The target is coenzyme PQQ synthesis protein D (PqqD) from Ruminococcus.

Target sequence: MKLSKDFLLHHNGEECLVVSTGNAAFAGLVRTNKTAARILDCLAKGADRAQIIENLTARYDAPREQIAGDVDHILEQLRRIGAIDD

Starting nanobody, numbered sequentially along the chain: EVQLVESGGGLVQPGGSLRLSCTASGMDDGENIMGWYRQAPGNQRELAATISDGGSTNYADSVKGRFTISRDKNTVYLQMNSLKPEDTAVYYCHLEINYRGLLEVSYWGQGTQVTVSS

The two are predicted to dock like this:
Amino acid sequence: MKLSKDFLLHHNGEECLVVSTGNAAFAGLVRTNKTAARILDCLAKGADRAQIIENLTARYDAPREQIAGDVDHILEQLRRIGAIDD
Amino acid sequence: EVQLVESGGGLVQPGGSLRLSCTASGMDDGENIMGWYRQAPGNQRELAATISDGGSTNYADSVKGRFTISRDKNTVYLQMNSLKPEDTAVYYCHLEINYRGLLEVSYWGQGTQVTVSS
């Protein structure tokens, strides 16, 4: 999985914005917190689901099942707007 | 994909009424807030009213007692009564879907013009 080249990440302190370059069908805005921004950073470099979950479990003090659920929900939303290339 | 379709704008005399509607299609089951923002020429876009999926409402002070927001599933309504010239603006439907503070996806309608003039 990799972040689509039609989307750009803009880090703003603790938040990350996902901004379309104008070639995407999505005409809205995605805003994430610092935790979700790490998922986006993994996607920018290319990663699979397991790699993303391991990255987060190494850095955040939350149950693994909760982290995995959050990752899956975020990936689903990003796929719906066309932000993920497989 | 999510789409917002707005209707109900127009020209009305001071003291008149309008009802705006907006339907969201393609929504997820996530926690969400729908509402209306407005932007007059030369001004920043500002909140007019919002309503959560649980029915909690929020109004700008400038519209309290005159505007009523309501919701039926994925359709939000704004009843605007006692309209004033300062209510003249483009009204934008807004949908925000939130996943536990981690991810917020905002969608905007194309806007509908409301003009209050004698």
């Amino acid at each position: 999985m990799k972040l689509s080249k039609d989307f750009l990440l803009h880090h703003n302190g603790e938040e990350c914005l996902v901004v379309s370059t104008g070639n995407a069908a999505f005409a809205g805005l995605v805003r994430t917190n610092k935790t979700a921004a790490r998922i986006l950073d993994c996607l920018a470099k290319g990663a699979d689901r397991a790699q993303i979950i391991e990255n987060l479990t190494a850095r955040y003090d939350a149950p693994r099942e909760q982290i995995a659920g959050d990752v899956d929900h975020i990936l689903e939303q990003l796929r719906r707007i066309g932000a993920i290339d497989d | 994909e999510v789409q917002l379709v707005e209707s109900g704008g127009g020209l009305v005399q001071p003291g008149g009424s309008l009802r705006l509607s907006c339907t969201a299609s393609g929504m997820d089951d996530g926690e969400n807030i729908m509402g209306w923002y407005r932007q007059a020429p030369g001004n920043q876009r500002e909140l007019a009213a919002t309503i959560s999926d649980g029915g909690s409402t929020n109004y700008a002070d400038s519209v309290k007692g005159r505007f009523t927001i309501s919701r039926d599933k994925n359709t939000v309504y704004l009843q605007m009564n006692s309209l004033k010239p300062e209510d003249t603006a483009v009204y934008y439907c807004h949908l925000e879907i939130n996943y536990r503070g981690l991810l917020e996806v905002s969608y905007w309608g194309q806007g509908t013009q409301v003009t209050v003039s004698s």

All structures and outcomes here are computer predictions, not laboratory measurements.

## Mutant 1: E96R

What happens to binding if we go with E96R? The prediction is roughly unchanged. This reverses a charge in the binder's CDR3 loop, but neither version can be placed reliably on the target, so there are no contacts to compare. The starting design stays.

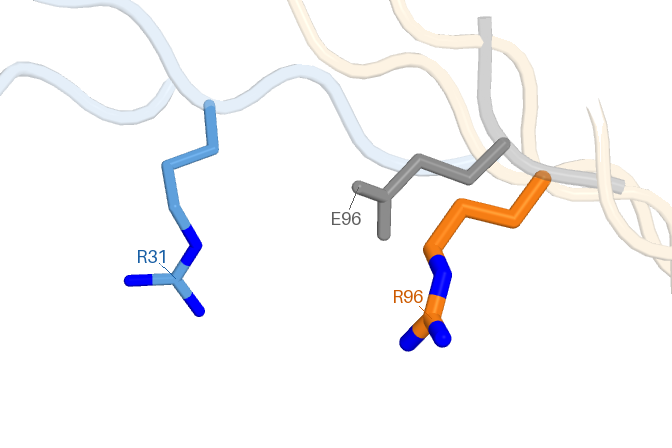
E96R near target R31, with the old side chain gray, the new one orange and target residues blue. In every panel, a dashed line is a polar contact in that particular model; the description keeps to bonds found in a majority of the models.

## Mutant 2: Y107F

Is the Y107F mutant a poorer binder than the starting design? Yes, it is predicted to be poorer. This CDR3 residue keeps its ring and loses its hydroxyl. Both placements are uncertain, so contacts cannot explain the drop. Y107 stays.

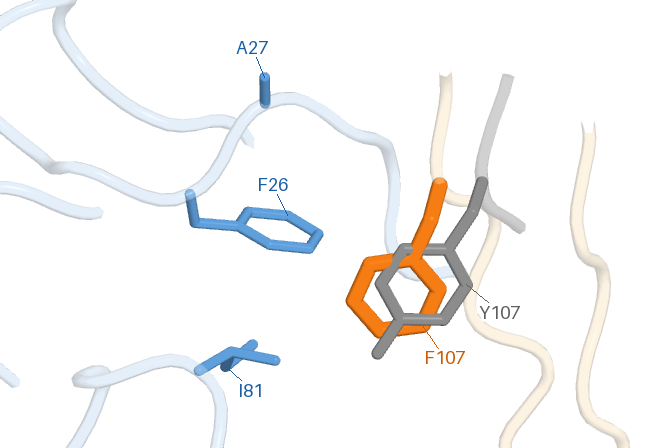
Y107F with target F26, A27 and I81.

## Mutant 3: L103M+S106L

What happens to affinity when L103M+S106L is introduced? Predicted affinity rises, and a credible binding arrangement emerges. In CDR3, M103 nestles between target strand residues V30 and T32 and helix residues I74, Q77 and L78, a largely nonpolar site that plausibly suits flexible methionine. Binder L106 forms a backbone hydrogen bond with target L29 and rests against L29 and R31. Either mutation could be responsible, and both are carried forward.

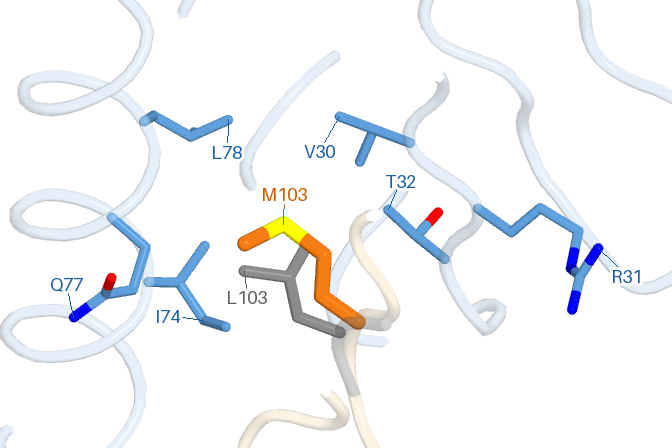
L103M with target V30, T32, I74, Q77 and L78.

## Mutant 4: M103V+Y107F

Would M103V+Y107F make the binder better? Probably not; it looks far worse than the best design so far. M103 bridged the target's strand and helix, and Y107 touched target F26, but now no reliable placement remains. Valine may be too short to span that site, although Y107F was already unfavorable alone. Neither is kept.

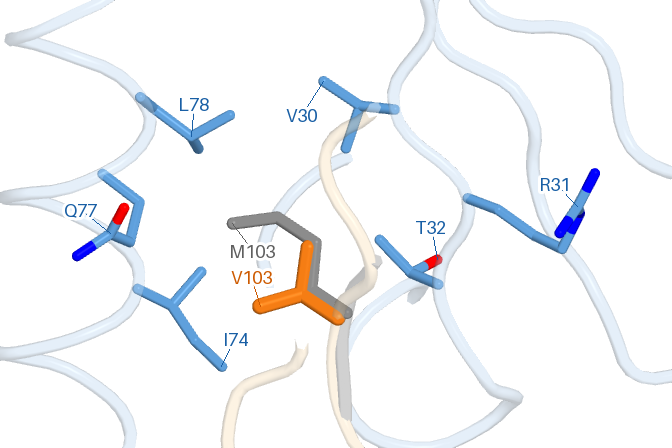
M103V with target V30, T32, I74, Q77 and L78.

## Mutant 5: R100K

After R100K, how well does this binder bind? Probably about as well as before. Lysine at this CDR3 position keeps arginine's salt bridge to target D70 and its contact with H73, though it lies less snugly against D70. Either positive side chain seems to serve. R100 stays.

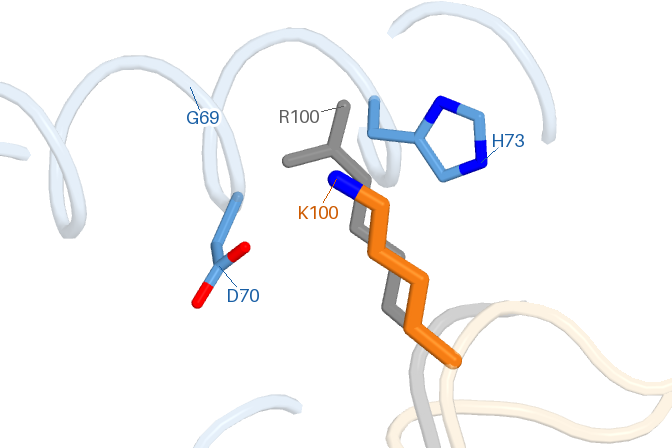
R100K with target G69, D70 and H73.

## Mutant 6: V105I+L106S

Would V105I+L106S be a step backward? No, the prediction is more like standing still. In CDR3, I105 touches target F26 and V30 just as valine did. S106 gives up leucine's contacts with target L29 and R31 but keeps the backbone bond to L29. This hints that M103 mattered more in mutant 3, unless I105 is masking a loss. Neither mutation is adopted.

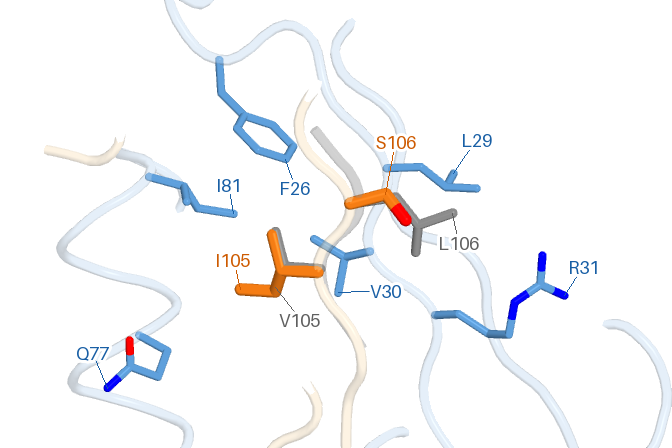
V105I+L106S with target F26, L29, V30 and R31.

## Mutant 7: D28E+L102F

What happens to binding if we go with D28E+L102F? It is predicted to weaken. In CDR1, D28 only grazed target Q77 and R80; the longer glutamate forms a salt bridge with R80 but approaches the negative E76. In CDR3, F102 keeps leucine's backbone bond to target N33 and its contacts with T35, D70 and I74, and also leans on N33. Binder G101 gains a bond to N33, while M103 loses target I74. Charge repulsion or a crowding ring could outweigh the gains. Both are dropped.

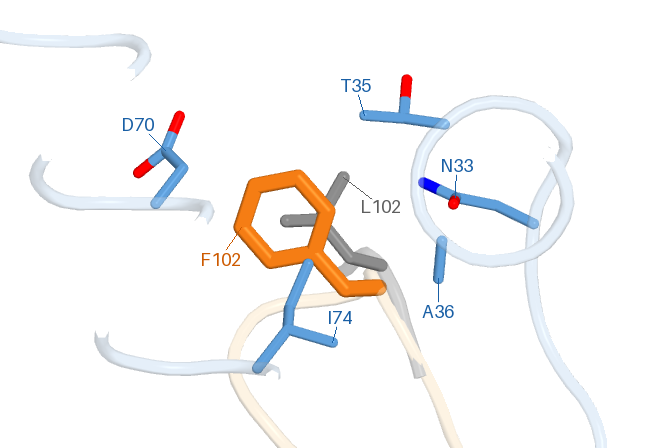
L102F with target N33, T35, D70 and I74.

## Mutant 8: L102P+Y107A

Is L102P+Y107A a poorer binder than the best design so far? Yes, according to the prediction. P102 retains the backbone bond to target N33 and the I74 contact but no longer reaches T35 or D70. A107 still touches target F26. Nearby, binder R100 loses its salt bridge to D70, and both it and Y99 leave target H73. Smaller side chains and a proline-stiffened loop may both contribute. Neither is kept.

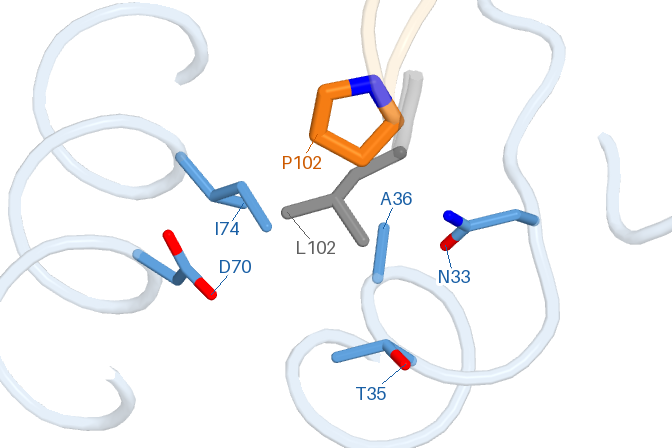
L102P with target N33, T35, D70 and I74.

## Mutant 9: Y99F+L102F

What happens to affinity when Y99F+L102F is introduced? Predicted affinity falls. Without its hydroxyl, CDR3 residue 99 still touches target Q77 but loses its hydrogen bond there and its contact with H73. F102 again keeps leucine's partners and leans on target N33. Both mutants carrying F102 do worse, which casts suspicion on the ring without isolating it. Both mutations are discarded.

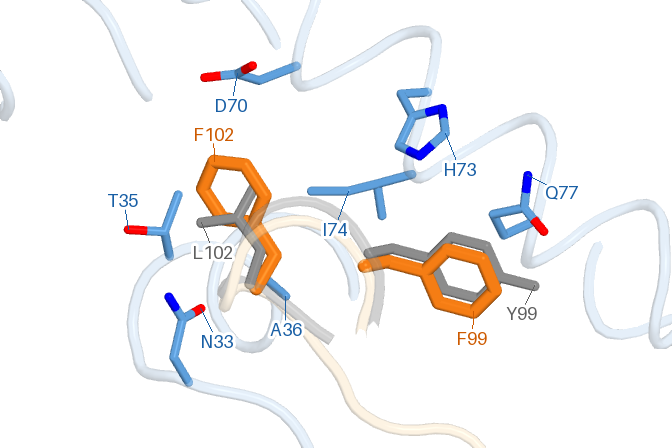
Y99F+L102F with target N33, T35, D70, H73, I74 and Q77.

## Mutant 10: L102N+E104V

Would L102N+E104V make the binder better? Probably not; it looks worse. N102 adds a hydrogen bond to target N33 but lets go of T35 and D70. In CDR3, V104 keeps the backbone bond to target R31 but cannot form glutamate's salt bridge with it. Binder M103 and L106 also lose their contacts with target I74 and R31, respectively. One new polar bond apparently cannot repay these losses, and neither mutation is kept.

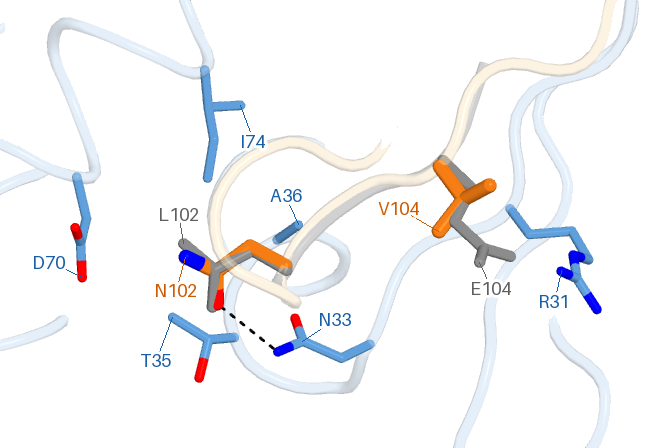
L102N+E104V with target R31, N33, T35, D70 and I74.

## Mutant 11: L102M

After L102M, how well does this binder bind? Probably better than before. Methionine keeps the backbone bond to target N33 and the contacts with T35, D70 and I74, and also rests against N33. Binder Y99 shifts its hydrogen bond from target Q77 to D70, while R100 leaves H73. Phenylalanine at 102 reached the same target residues, so the advantage may lie in how a slender, flexible chain lets the loop settle. L102M is carried forward.

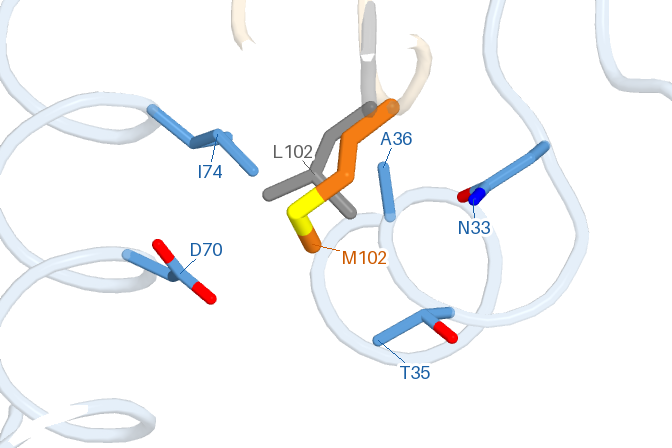
L102M with target N33, T35, D70 and I74.

## Mutant 12: G30D+E96A

Would G30D+E96A be a step backward? No, it is a predicted step forward. In CDR1, G30 had no stable partner, whereas D30 lies against target H73 and hydrogen-bonds to it. Binder D28 also no longer sits near the like-charged target E76. Residue 96 has no lasting target contact in either form. The H73 bond is the most visible explanation, but E96A could help indirectly. Both are carried forward.

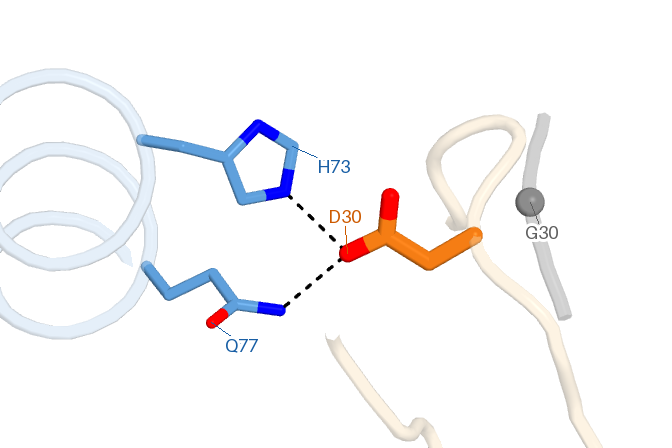
G30D with target H73 and Q77.

## Mutant 13: Y99K+V105L

What happens to binding if we go with Y99K+V105L? It gets much weaker in the prediction. Y99 bonded to target D70 and lay against D70, H73 and I74. Lysine instead bonds to Q77 and brings its positive charge near target R80, a likely repulsion. L105 keeps target V30 but loses F26, and binder D30 loses its bond to H73. With several contacts disturbed, the blame cannot be divided. Neither is kept.

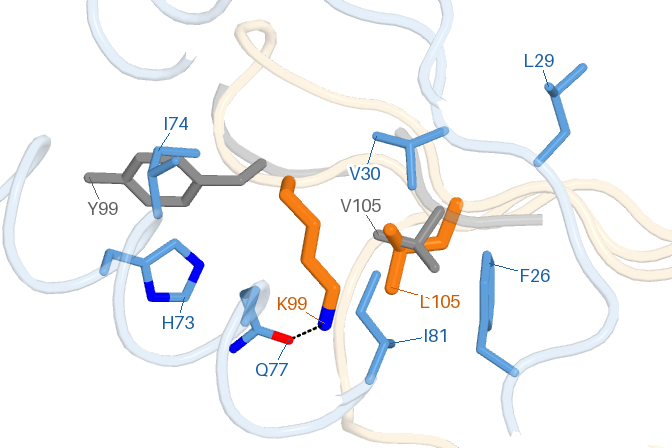
Y99K+V105L with target F26, V30, H73, I74 and Q77.

## Mutant 14: D30S+L106S

Is D30S+L106S a poorer binder than the best design so far? Yes, it is modelled as poorer. S30 loses the hydrogen bond to target H73 and only brushes H73 and Q77. S106 keeps its backbone bond to target L29 but loses the side-chain contact. Since L106S was tolerated in mutant 6, the lost H73 bond is the likelier cause. Both are dropped.

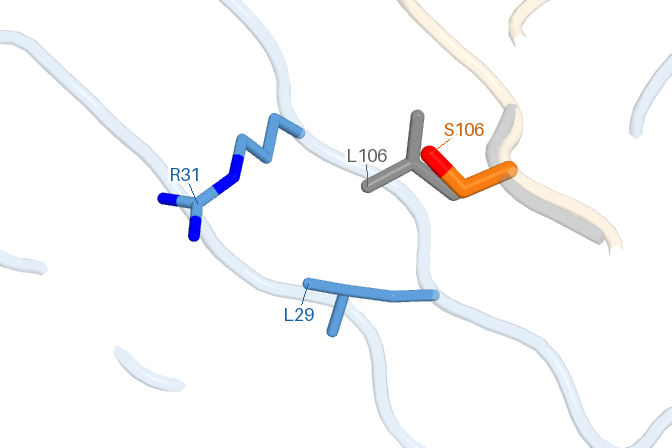
L106S with target L29 and R31.

## Mutant 15: Y99F+G101R

What happens to affinity when Y99F+G101R is introduced? Computed affinity falls. F99 cannot hydrogen-bond to target D70, and it trades contacts with D70 and I74 for Q77 while keeping H73. In CDR3, G101 only skimmed target N33; R101 bonds to it through the backbone, but its long side chain finds no partner. The missing hydroxyl is a plausible cause, as is lost glycine flexibility. Neither is kept.

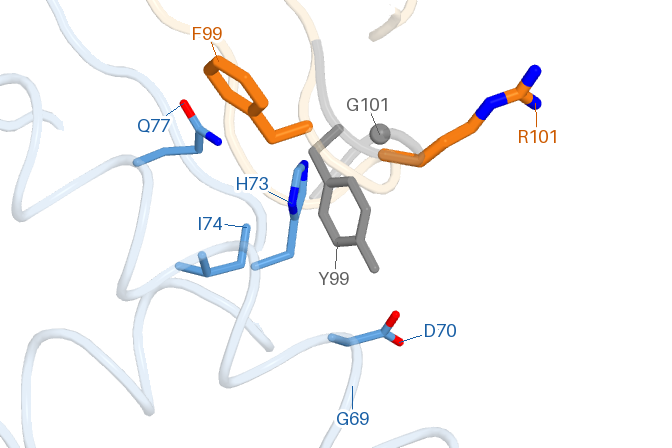
Y99F+G101R with target D70, H73, I74 and Q77.

## Mutant 16: D30N+I97V

Would D30N+I97V make the binder better? Probably not; it looks far worse. Neutral N30 still hydrogen-bonds to target H73 but no longer lies against it. CDR3 residue 97 has no lasting target contact either way, yet binder Y99 moves from target D70 and I74 to Q77. The lost charge or a smaller support at 97 may reposition the loop, though the contacts do not fully explain so large a drop. Both are discarded.

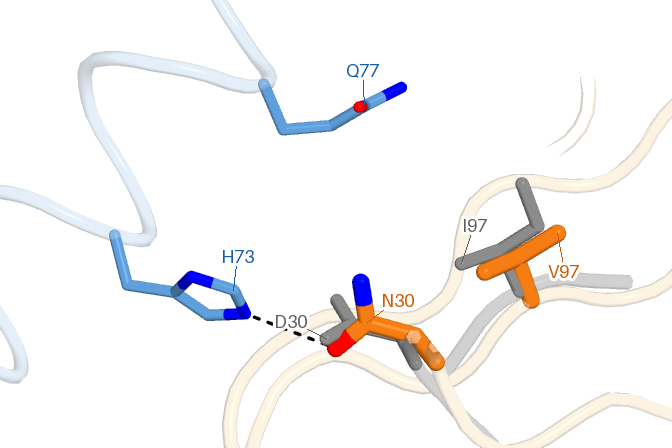
D30N+I97V with target H73 and Q77.

## Mutant 17: Y99L+Y107R

After Y99L+Y107R, how well does this binder bind? Probably much less well than before. L99 touches target H73, I74 and Q77 but cannot supply tyrosine's bond to D70. R107 keeps target F26 and loses I81, a nonpolar pair that seems better suited to a ring than to a charge. Binder M102 and M103 also lose contact with target N33 and Q77, respectively. Neither mutation is kept.

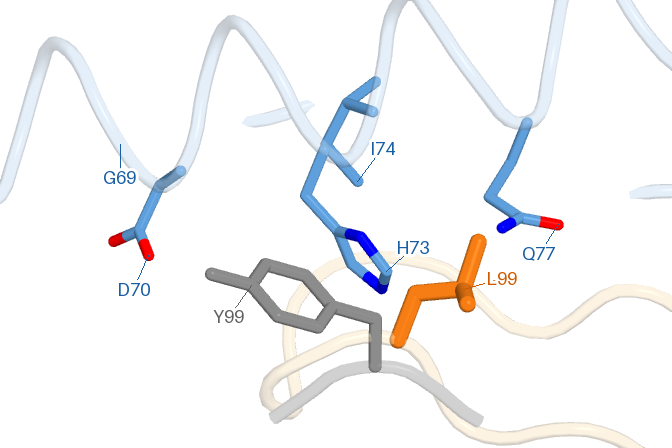
Y99L with target D70, H73, I74 and Q77.

## Mutant 18: Y99F+Y107H

Would Y99F+Y107H be a step backward? Yes, predicted binding worsens sharply. F99 again leaves target D70 and I74, touching only H73 and Q77. The smaller, more polar H107 reaches target F26 but not I81. The drop exceeds that of mutant 15, which shares Y99F, suggesting that Y107 matters too. Both tyrosines stay.

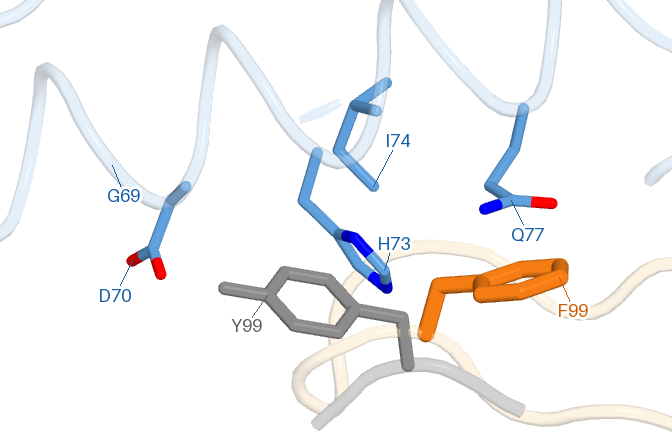
Y99F with target D70, H73, I74 and Q77.

## What the target wants

The best design overall is mutant 12, carrying G30D+E96A+L102M+L103M+S106L. It has a confidently modelled interface and is predicted to bind far better than the start.

Final sequence: EVQLVESGGGLVQPGGSLRLSCTASGMDDDENIMGWYRQAPGNQRELAATISDGGSTNYADSVKGRFTISRDKNTVYLQMNSLKPEDTAVYYCHLAINYRGMMEVLYWGQGTQVTVSS

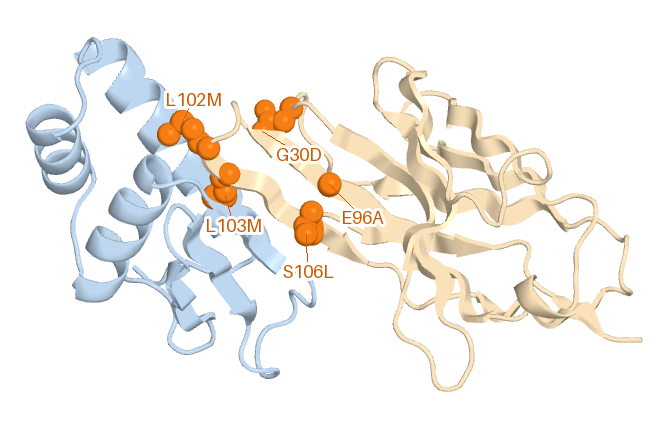
The final complex, with the target pale blue, the binder pale orange and side chains that differ from the start as orange spheres.

The predictions favor a CDR3 that lies along the target's strand, with binder residues 102, 104 and 106 making backbone bonds to target N33, R31 and L29. They favor flexible, nonpolar methionine at 102, against target T35, D70 and I74, and at 103, between strand and helix. Binder V105 and Y107 cover target F26, V30 and I81. Isoleucine at 105 with serine at 106 appears tolerable.

Around this core, the favored polar partners are tyrosine at 99 and arginine or lysine at 100 for target D70, aspartate at 30 for H73, glutamate at 104 for R31, and aspartate at 28 for R80.

The predictions discourage replacing either tyrosine or D30, shortening residue 103, and putting phenylalanine, proline or asparagine at 102. Like charges near target E76 or R80 also look risky. Most of these warnings come from paired mutations, so they are less certain than the predicted benefit of M102, which appears on its own.